The starting design was a nanobody modeled against a YqcC-like domain-containing protein from Orbaceae. Its CDR3 lay across a largely hydrophobic patch, while its framework met an acidic stretch nearby.

Target sequence: MNNFNQQFSQLLNDIEQEMQRIGLWQVVPPKPDAFLSEQPFAIDTMHSYQWLQWIFLPRMRAIIDANGDIPRNFSLHPYFEECLKEDMQVIIFLQLIKKLDELVKA

Starting nanobody: EVQVVESGGGLVQPGGSLRLSCAASGFTSRFRNVLIGWYRQAPGNQHERVAIIDQGDITKYPDSVKGRFTISRDNAKNTGYLQMNSLKSEDTAVYYCATFLPDGGWTLDRYWGQGTQVTVSS

Structure prediction before any mutation:
Amino acid sequence: MNNFNQQFSQLLNDIEQEMQRIGLWQVVPPKPDAFLSEQPFAIDTMHSYQWLQWIFLPRMRAIIDANGDIPRNFSLHPYFEECLKEDMQVIIFLQLIKKLDELVKA
Amino acid sequence: EVQVVESGGGLVQPGGSLRLSCAASGFTSRFRNVLIGWYRQAPGNQHERVAIIDQGDITKYPDSVKGRFTISRDNAKNTGYLQMNSLKSEDTAVYYCATFLPDGGWTLDRYWGQGTQVTVSS
């Protein structure tokens, strides 16, 4: 049964589409050294939206593709809200992040 | 136990200056990873963030205070600062320091101080 994984995957796709719409989705990846970060959210080497695009989304999609168990104990919205709240363009993006948090807590 | 304590508030005339301090304890060596924000709330209004500084010393300010307020940090003292210049009556509010610690489980721990009153009045 993959109903949760289907809902989670759909929400990841919605997040990607919104990032593209508001100009946060990058074509060129960060430098290879940025991926070596051992800090939460790669906070020392990436902006919040870069970590989401280049680390979180690929990792979650790989788990879904392997029919694995998505981690259920994270909460992304507070970090992204604090990083991005001054930008009126991100209201929908932050709502989608909040929905992701709500799905894993359910 | 993490604690955050603001100081430096008071009464000042328009055009004056104040420097607020945000003393943090309980973060241990992780304080350098903390984001520090200053917020204010006047009676009847919602909270407004007036400054934030990240772990790499990148700062952001809303237009209402840009050019007048400067956030800084001293990681050796576990302390953040808000230098407030050219104060106006509309800057009157309770000012709060908030600290944000990203966690390894992909959460954000938030710690607030109790607030310090700033009053700009002749």
């Amino acid at each position: 049964m993959n109903n949760f994984n289907q809902q989670f995957s759909q929400l990841l796709n919605d997040i990607e589409q919104e990032m593209q719409r508001i100009g946060l989705w990058q074509v060129v990846p960060p430098k290879p050294d940025a991926f070596l970060s051992e800090q939460p959210f790669a906070i020392d080497t990436m902006h919040s939206y870069q970590w989401l695009q280049w680390i979180f989304l690929p990792r979650m999609r790989a788990i879904i593709d392997a029919n694995g168990d998505i981690p259920r104990n994270f909460s992304l919205h507070p970090y992204f809200e604090e990083c991005l709240k001054e930008d009126m363009q991100v209201i929908i993006f932050l709502q989608l992040i909040k929905k992701l948090d709500e799905l894993v807590k359910a | 136990e993490v604690q955050v304590v603001e100081s430096g508030g008071g009464l000042v005339q328009p055009g004056g200056s104040l420097r607020l301090s945000c003393a943090a304890s309980g973060f241990t060596s992780r304080f350098r990873n903390v984001l520090i924000g200053w917020y204010r709330q006047a009676p009847g209004n919602q909270h407004e963030r007036v400054a934030i500084i990240d772990q790499g010393d990148i700062t952001k300010y809303p237009d209402s205070v840009k050019g007048r307020f400067t956030i800084s940090r001293d990681n050796a003292k576990n302390t953040g600062y808000l230098q407030m210049n050219s104060l106006k009556s509309e800057d009157t509010a309770v000012y709060y320091c908030a600290t944000f610690l990203p966690d390894g489980g992909w959460t954000l721990d938030r710690y607030w101080g109790q607030g310090t009153q700033v009053t700009v009045s002749s």

Every structure and binding outcome here was predicted from a model, not measured. Numbering runs sequentially along each chain and follows no antibody scheme.

In CDR3, W106 sat against target F41, W51, F56, M60 and F74 and made a backbone-to-backbone hydrogen bond with target S75. Binder Y39, R49, I52, F100 and R110 gathered around target E82, on a helix, while binder N33 and Q55 hydrogen-bonded to a target loop at Q39 and I43. Each round was compared with the best design so far, called the reference, which at first was this nanobody.

Round 1 combined I52Q in CDR2 with T107S in CDR3. I52 had rested against target E82, and T107 against target F74 and S75. The pair was computed to be strongly unfavorable, and the variant could not be placed reliably on the target. Both swaps removed nonpolar surface, which may have loosened the packing, but their effects could not be separated.

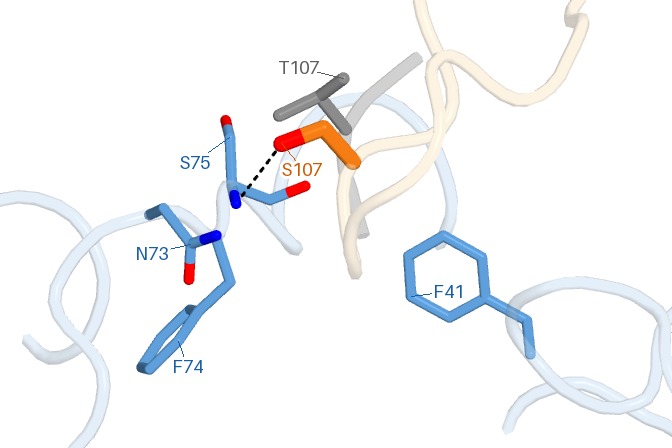
Binder T107S is shown near target F41, N73, F74 and S75, with the old side chain gray, the new one orange and the target residues blue. Only one of the repeated predictions is pictured each time, with dashes for its possible hydrogen bonds; the text follows the consensus of the predictions, so the two can differ.

Round 2 tried F100R in CDR3, where the phenyl ring had lain against target E82. This swap was expected to reduce affinity sharply, and no dependable binding geometry emerged. Although arginine can pair with glutamate, binder R49 and R110 already did so with E82, so another positive charge may have crowded the site at the cost of the ring's packing.

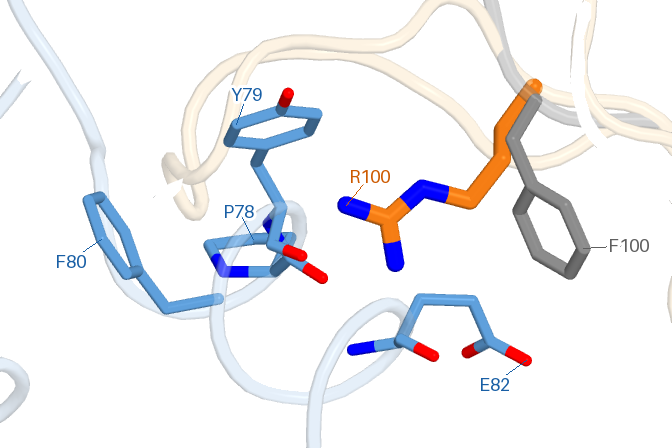
Binder F100R is overlaid on the reference pose beside target P78, Y79, F80 and E82.

In round 3, R110F replaced the CDR3 arginine that formed a salt bridge with target E82. The change was computed to be unfavorable and left the binder's position uncertain. Phenylalanine cannot pair with a carboxylate, so the lost charge was a plausible cause.

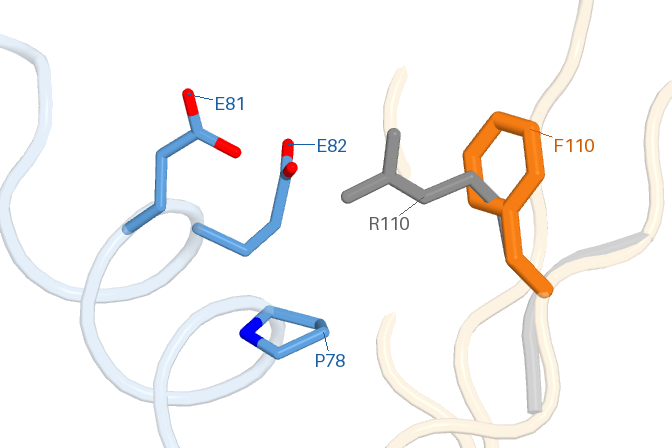
Binder R110F is laid onto the reference pose near target P78, E81 and E82.

Round 4 made the single swap T107N, at the threonine touching target F74 and S75. It was expected to reduce affinity greatly, and the model did not settle on a trustworthy complex. Asparagine, like the serine of round 1, lacks threonine's methyl group and beta branching, which may have helped seat CDR3 against this target loop.

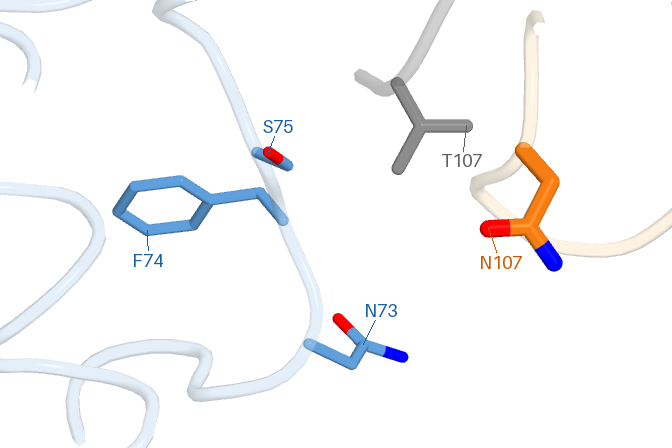
Binder T107N is superimposed on the reference pose next to target N73, F74 and S75.

Round 5 paired P102V with W106F. P102 had contacted target F41 and I43, and W106 had occupied the patch around target W51, F56 and M60. Together the swaps were computed to be highly unfavorable, with no reliable contacts to inspect. A smaller ring may have underfilled the patch, and losing proline may have relaxed CDR3, but neither swap was tested alone.

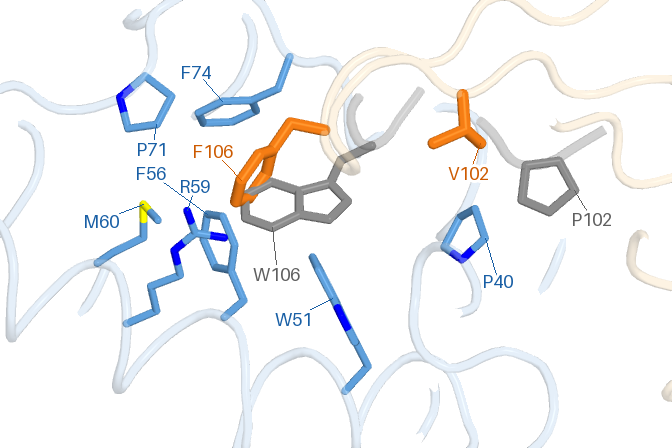
Binder W106F and P102V appear with target P40, W51, F56, R59, M60, P71 and F74.

Round 6 joined P102L to L108G, changing the proline beside target F41 and I43 and the leucine lying on target P78 and Y79. The combination was expected to reduce affinity by a wide margin, and its placement was unresolved. Glycine left no side chain to cover that helical surface, and both swaps probably made the loop more flexible.

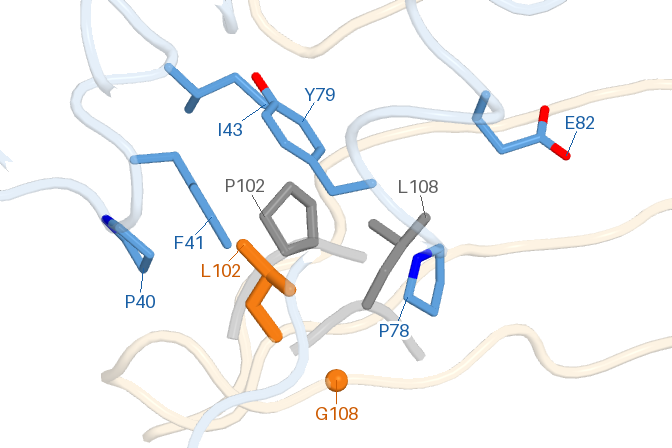
Binder P102L and L108G are drawn among target P40, F41, I43, P78, Y79 and E82.

Round 7 altered the same two contacts with P102G and L108F. This version was computed to be strongly unfavorable too, again without a credible arrangement of the chains. Every variant lacking P102 had fared badly, consistent with a need for its rigid ring, though each carried a second swap. Here the phenylalanine might also have been too bulky for the space beside target P78 and Y79.

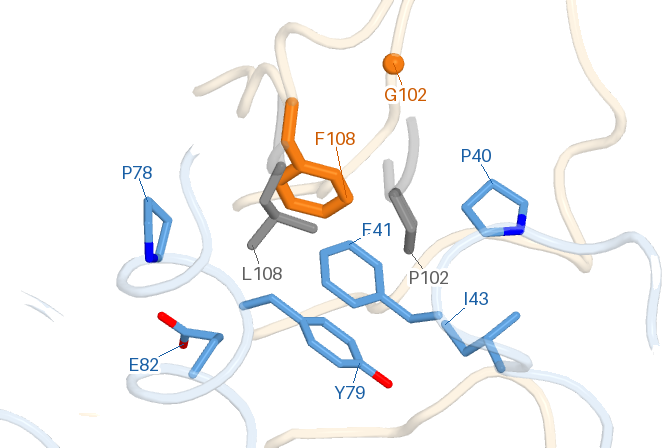
Binder L108F and P102G are overlaid on the reference pose with target P40, F41, I43, P78, Y79 and E82.

Round 8 introduced R30F in CDR1, at a residue with no persistent target contact. The swap was expected to reduce affinity, and the complex became uncertain. The contacts offered no explanation.

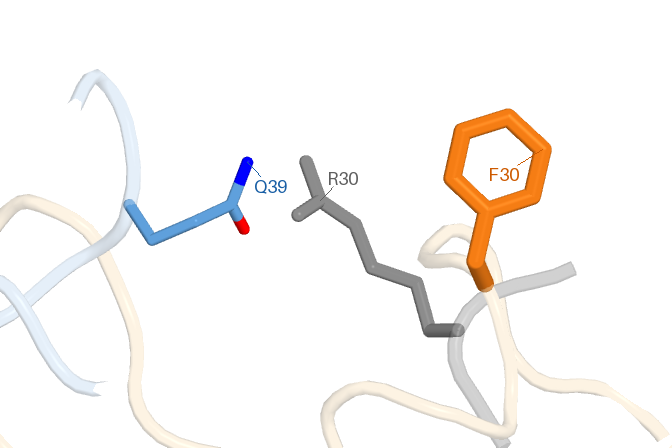
Binder R30F is shown with target Q39.

Round 9 tested Q55L in CDR2. The glutamine had leaned on target I43 and hydrogen-bonded to its backbone. Leucine was computed to be very unfavorable, yielding no well-defined binding mode. It could in principle pack against isoleucine, but its side chain cannot hydrogen-bond, which suggested that the polar contact mattered.

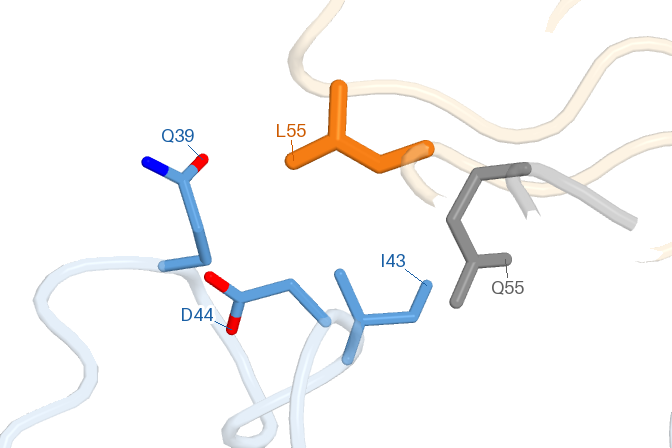
Binder Q55L appears beside target Q39, I43 and D44.

Round 10 combined R30S, at the CDR1 position without a lasting contact, and F100Y, at the ring next to target E82. The pair was expected to reduce affinity steeply, and the binder could not be positioned with confidence. Tyrosine's hydroxyl may have fitted poorly in the busy site around E82, but replacing R30 had been unfavorable before, so either swap could have contributed.

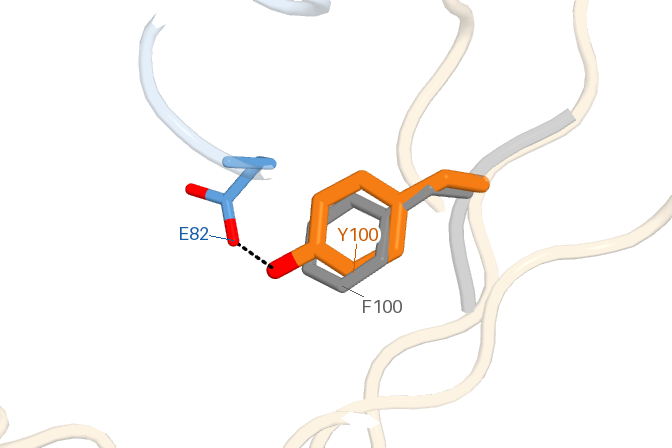
Binder F100Y is shown next to target E82.

Round 11 brought L35T in CDR1 together with D103I in CDR3. L35 had only grazed target I43, and D103 had made marginal contact with target P40 and F41. The result was computed to be strongly unfavorable, with no dependable model of the interface. Such light contacts did not explain so large a loss, though altered loop shapes were one possibility.

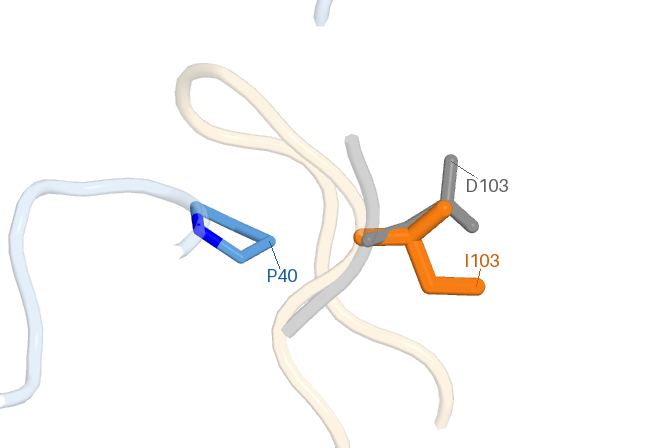
Binder D103I is laid onto the reference pose near target P40.

Round 12, still built on the starting design, made the swap G56F in CDR2, where glycine had no consistent contact with the target. It was computed to be strongly favorable, and the variant became the reference. The new ring lay along target D44, T45, M46 and H47. Elsewhere, binder N33 gained packing against target I43, and binder P102 against target Y79. The phenylalanine probably enlarged the interface by covering an unused stretch of loop, since a flat ring can rest on backbone and on the nonpolar parts of polar side chains.

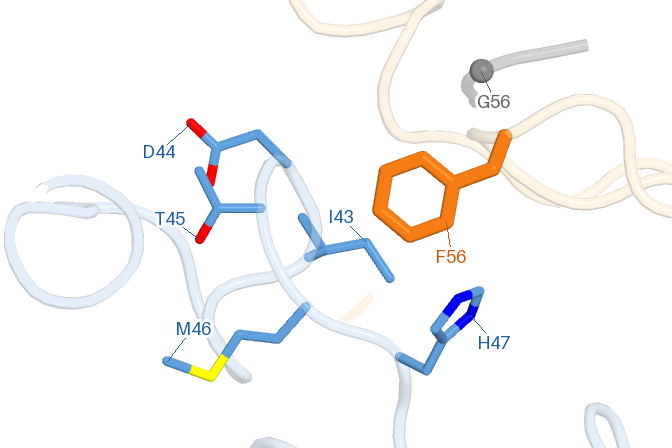
Binder G56F is shown with target I43, D44, T45, M46 and H47.

Round 13 added D103T and G104Q to that reference. Both old CDR3 residues had brushed target P40, and D103 had also skimmed target F41. The swaps were expected to enhance affinity, and both were carried forward. T103 kept the same faint contacts, Q104 lightly reached target E38 and P40, and binder P102 gained packing against P40. The longer side chain or the removal of a negative charge may have helped the loops settle together, but neither swap could be credited alone.

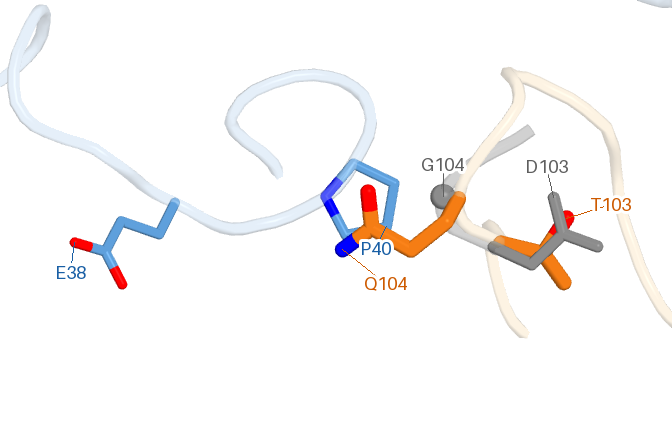
Binder G104Q and D103T appear near target E38 and P40.

Round 14 tried T28G in CDR1 with G105S in CDR3. T28 had made no regular contact, and G105 had just reached target N73 and F74. The pair was computed to be favorable and joined the reference. Contacts at both positions were essentially unchanged and did not account for the gain. Serine might have restrained the backbone next to binder W106, although an effect of T28G could not be excluded.

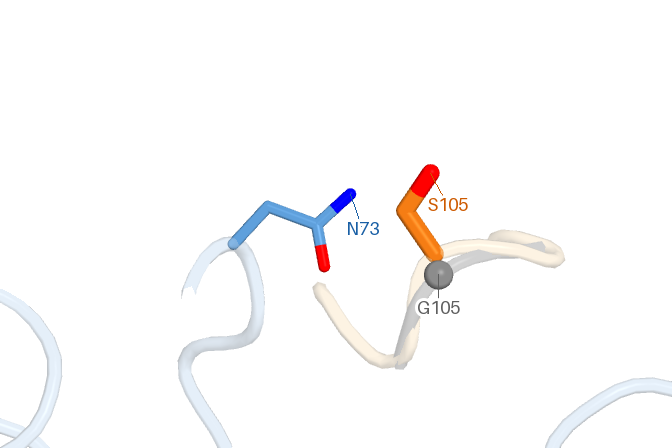
Binder G105S is drawn beside target N73.

Round 15 combined F56V and K60R in CDR2. Binder F56 had covered target D44 through H47, and K60 had hydrogen-bonded to the backbone of target C83. The variant was expected to reduce affinity sharply and was not kept. R60 preserved the hydrogen bond, whereas V56 made no sustained contact. Valine was probably too short to reach the target loop, in keeping with round 12, though a cost from arginine remained possible.

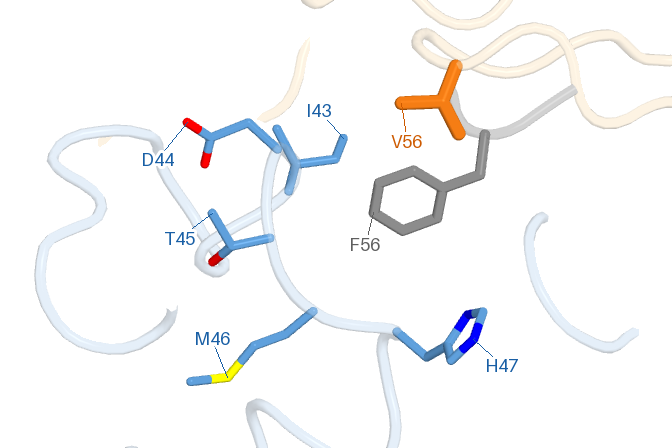
Binder F56V is shown with target I43, D44, T45, M46 and H47.

Round 16 paired Q55N with Q104P. Q55 had held target I43 through packing and a backbone hydrogen bond. In the current reference, Q104 hydrogen-bonded to the backbone of target E38 and rested on target P40. The swaps were computed to be unfavorable, so the reference stood. N55 retained both kinds of contact with I43. P104 still touched P40 but lacked the bond to E38, and binder P102 lost its packing against P40. These losses pointed toward the proline, although it was not tested separately.

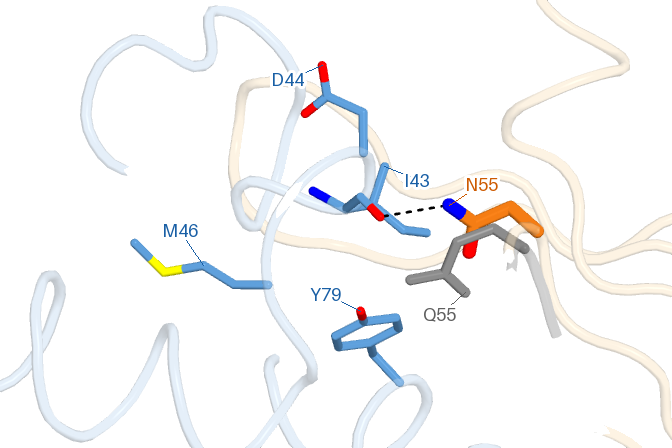
Binder Q55N appears among target I43, D44, M46 and Y79.

The best design overall was the reference from round 14, carrying T28G, G56F, D103T, G104Q and G105S. Together these swaps were expected to enhance affinity greatly over the start, and the interface was modeled with confidence.

Final nanobody: EVQVVESGGGLVQPGGSLRLSCAASGFGSRFRNVLIGWYRQAPGNQHERVAIIDQFDITKYPDSVKGRFTISRDNAKNTGYLQMNSLKSEDTAVYYCATFLPTQSWTLDRYWGQGTQVTVSS

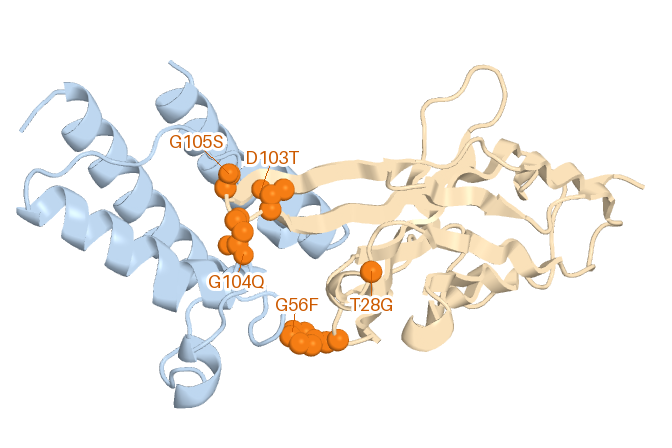
The whole final complex is shown with the target pale blue, the binder pale orange and the side chains that differ from the start as orange spheres.

Against this target, the predictions favored a binder with a large aromatic residue at 106 for the hydrophobic patch, supported by proline at 102, threonine at 107 and leucine at 108. Of these, only T107 was probed alone. The clearest gain came from phenylalanine at binder position 56, which covered the target loop from D44 to H47 where glycine and valine fell short. They also favored amide side chains at binder 55 and 104, able to hydrogen-bond to the backbone of target I43 and E38.

Around target E82, the preferred binder combined nonpolar packing from I52 and F100 with polar contacts from Y39 and R49, while K60 bonded to the neighboring target backbone. Arginine was preferred to phenylalanine at binder 110, although its salt bridge was not among the final contacts. The changes to avoid, by these predictions, were shrinking the hydrophobic contacts, replacing binder P102, putting arginine at 100, and trading hydrogen-bonding or charged contacts for nonpolar side chains.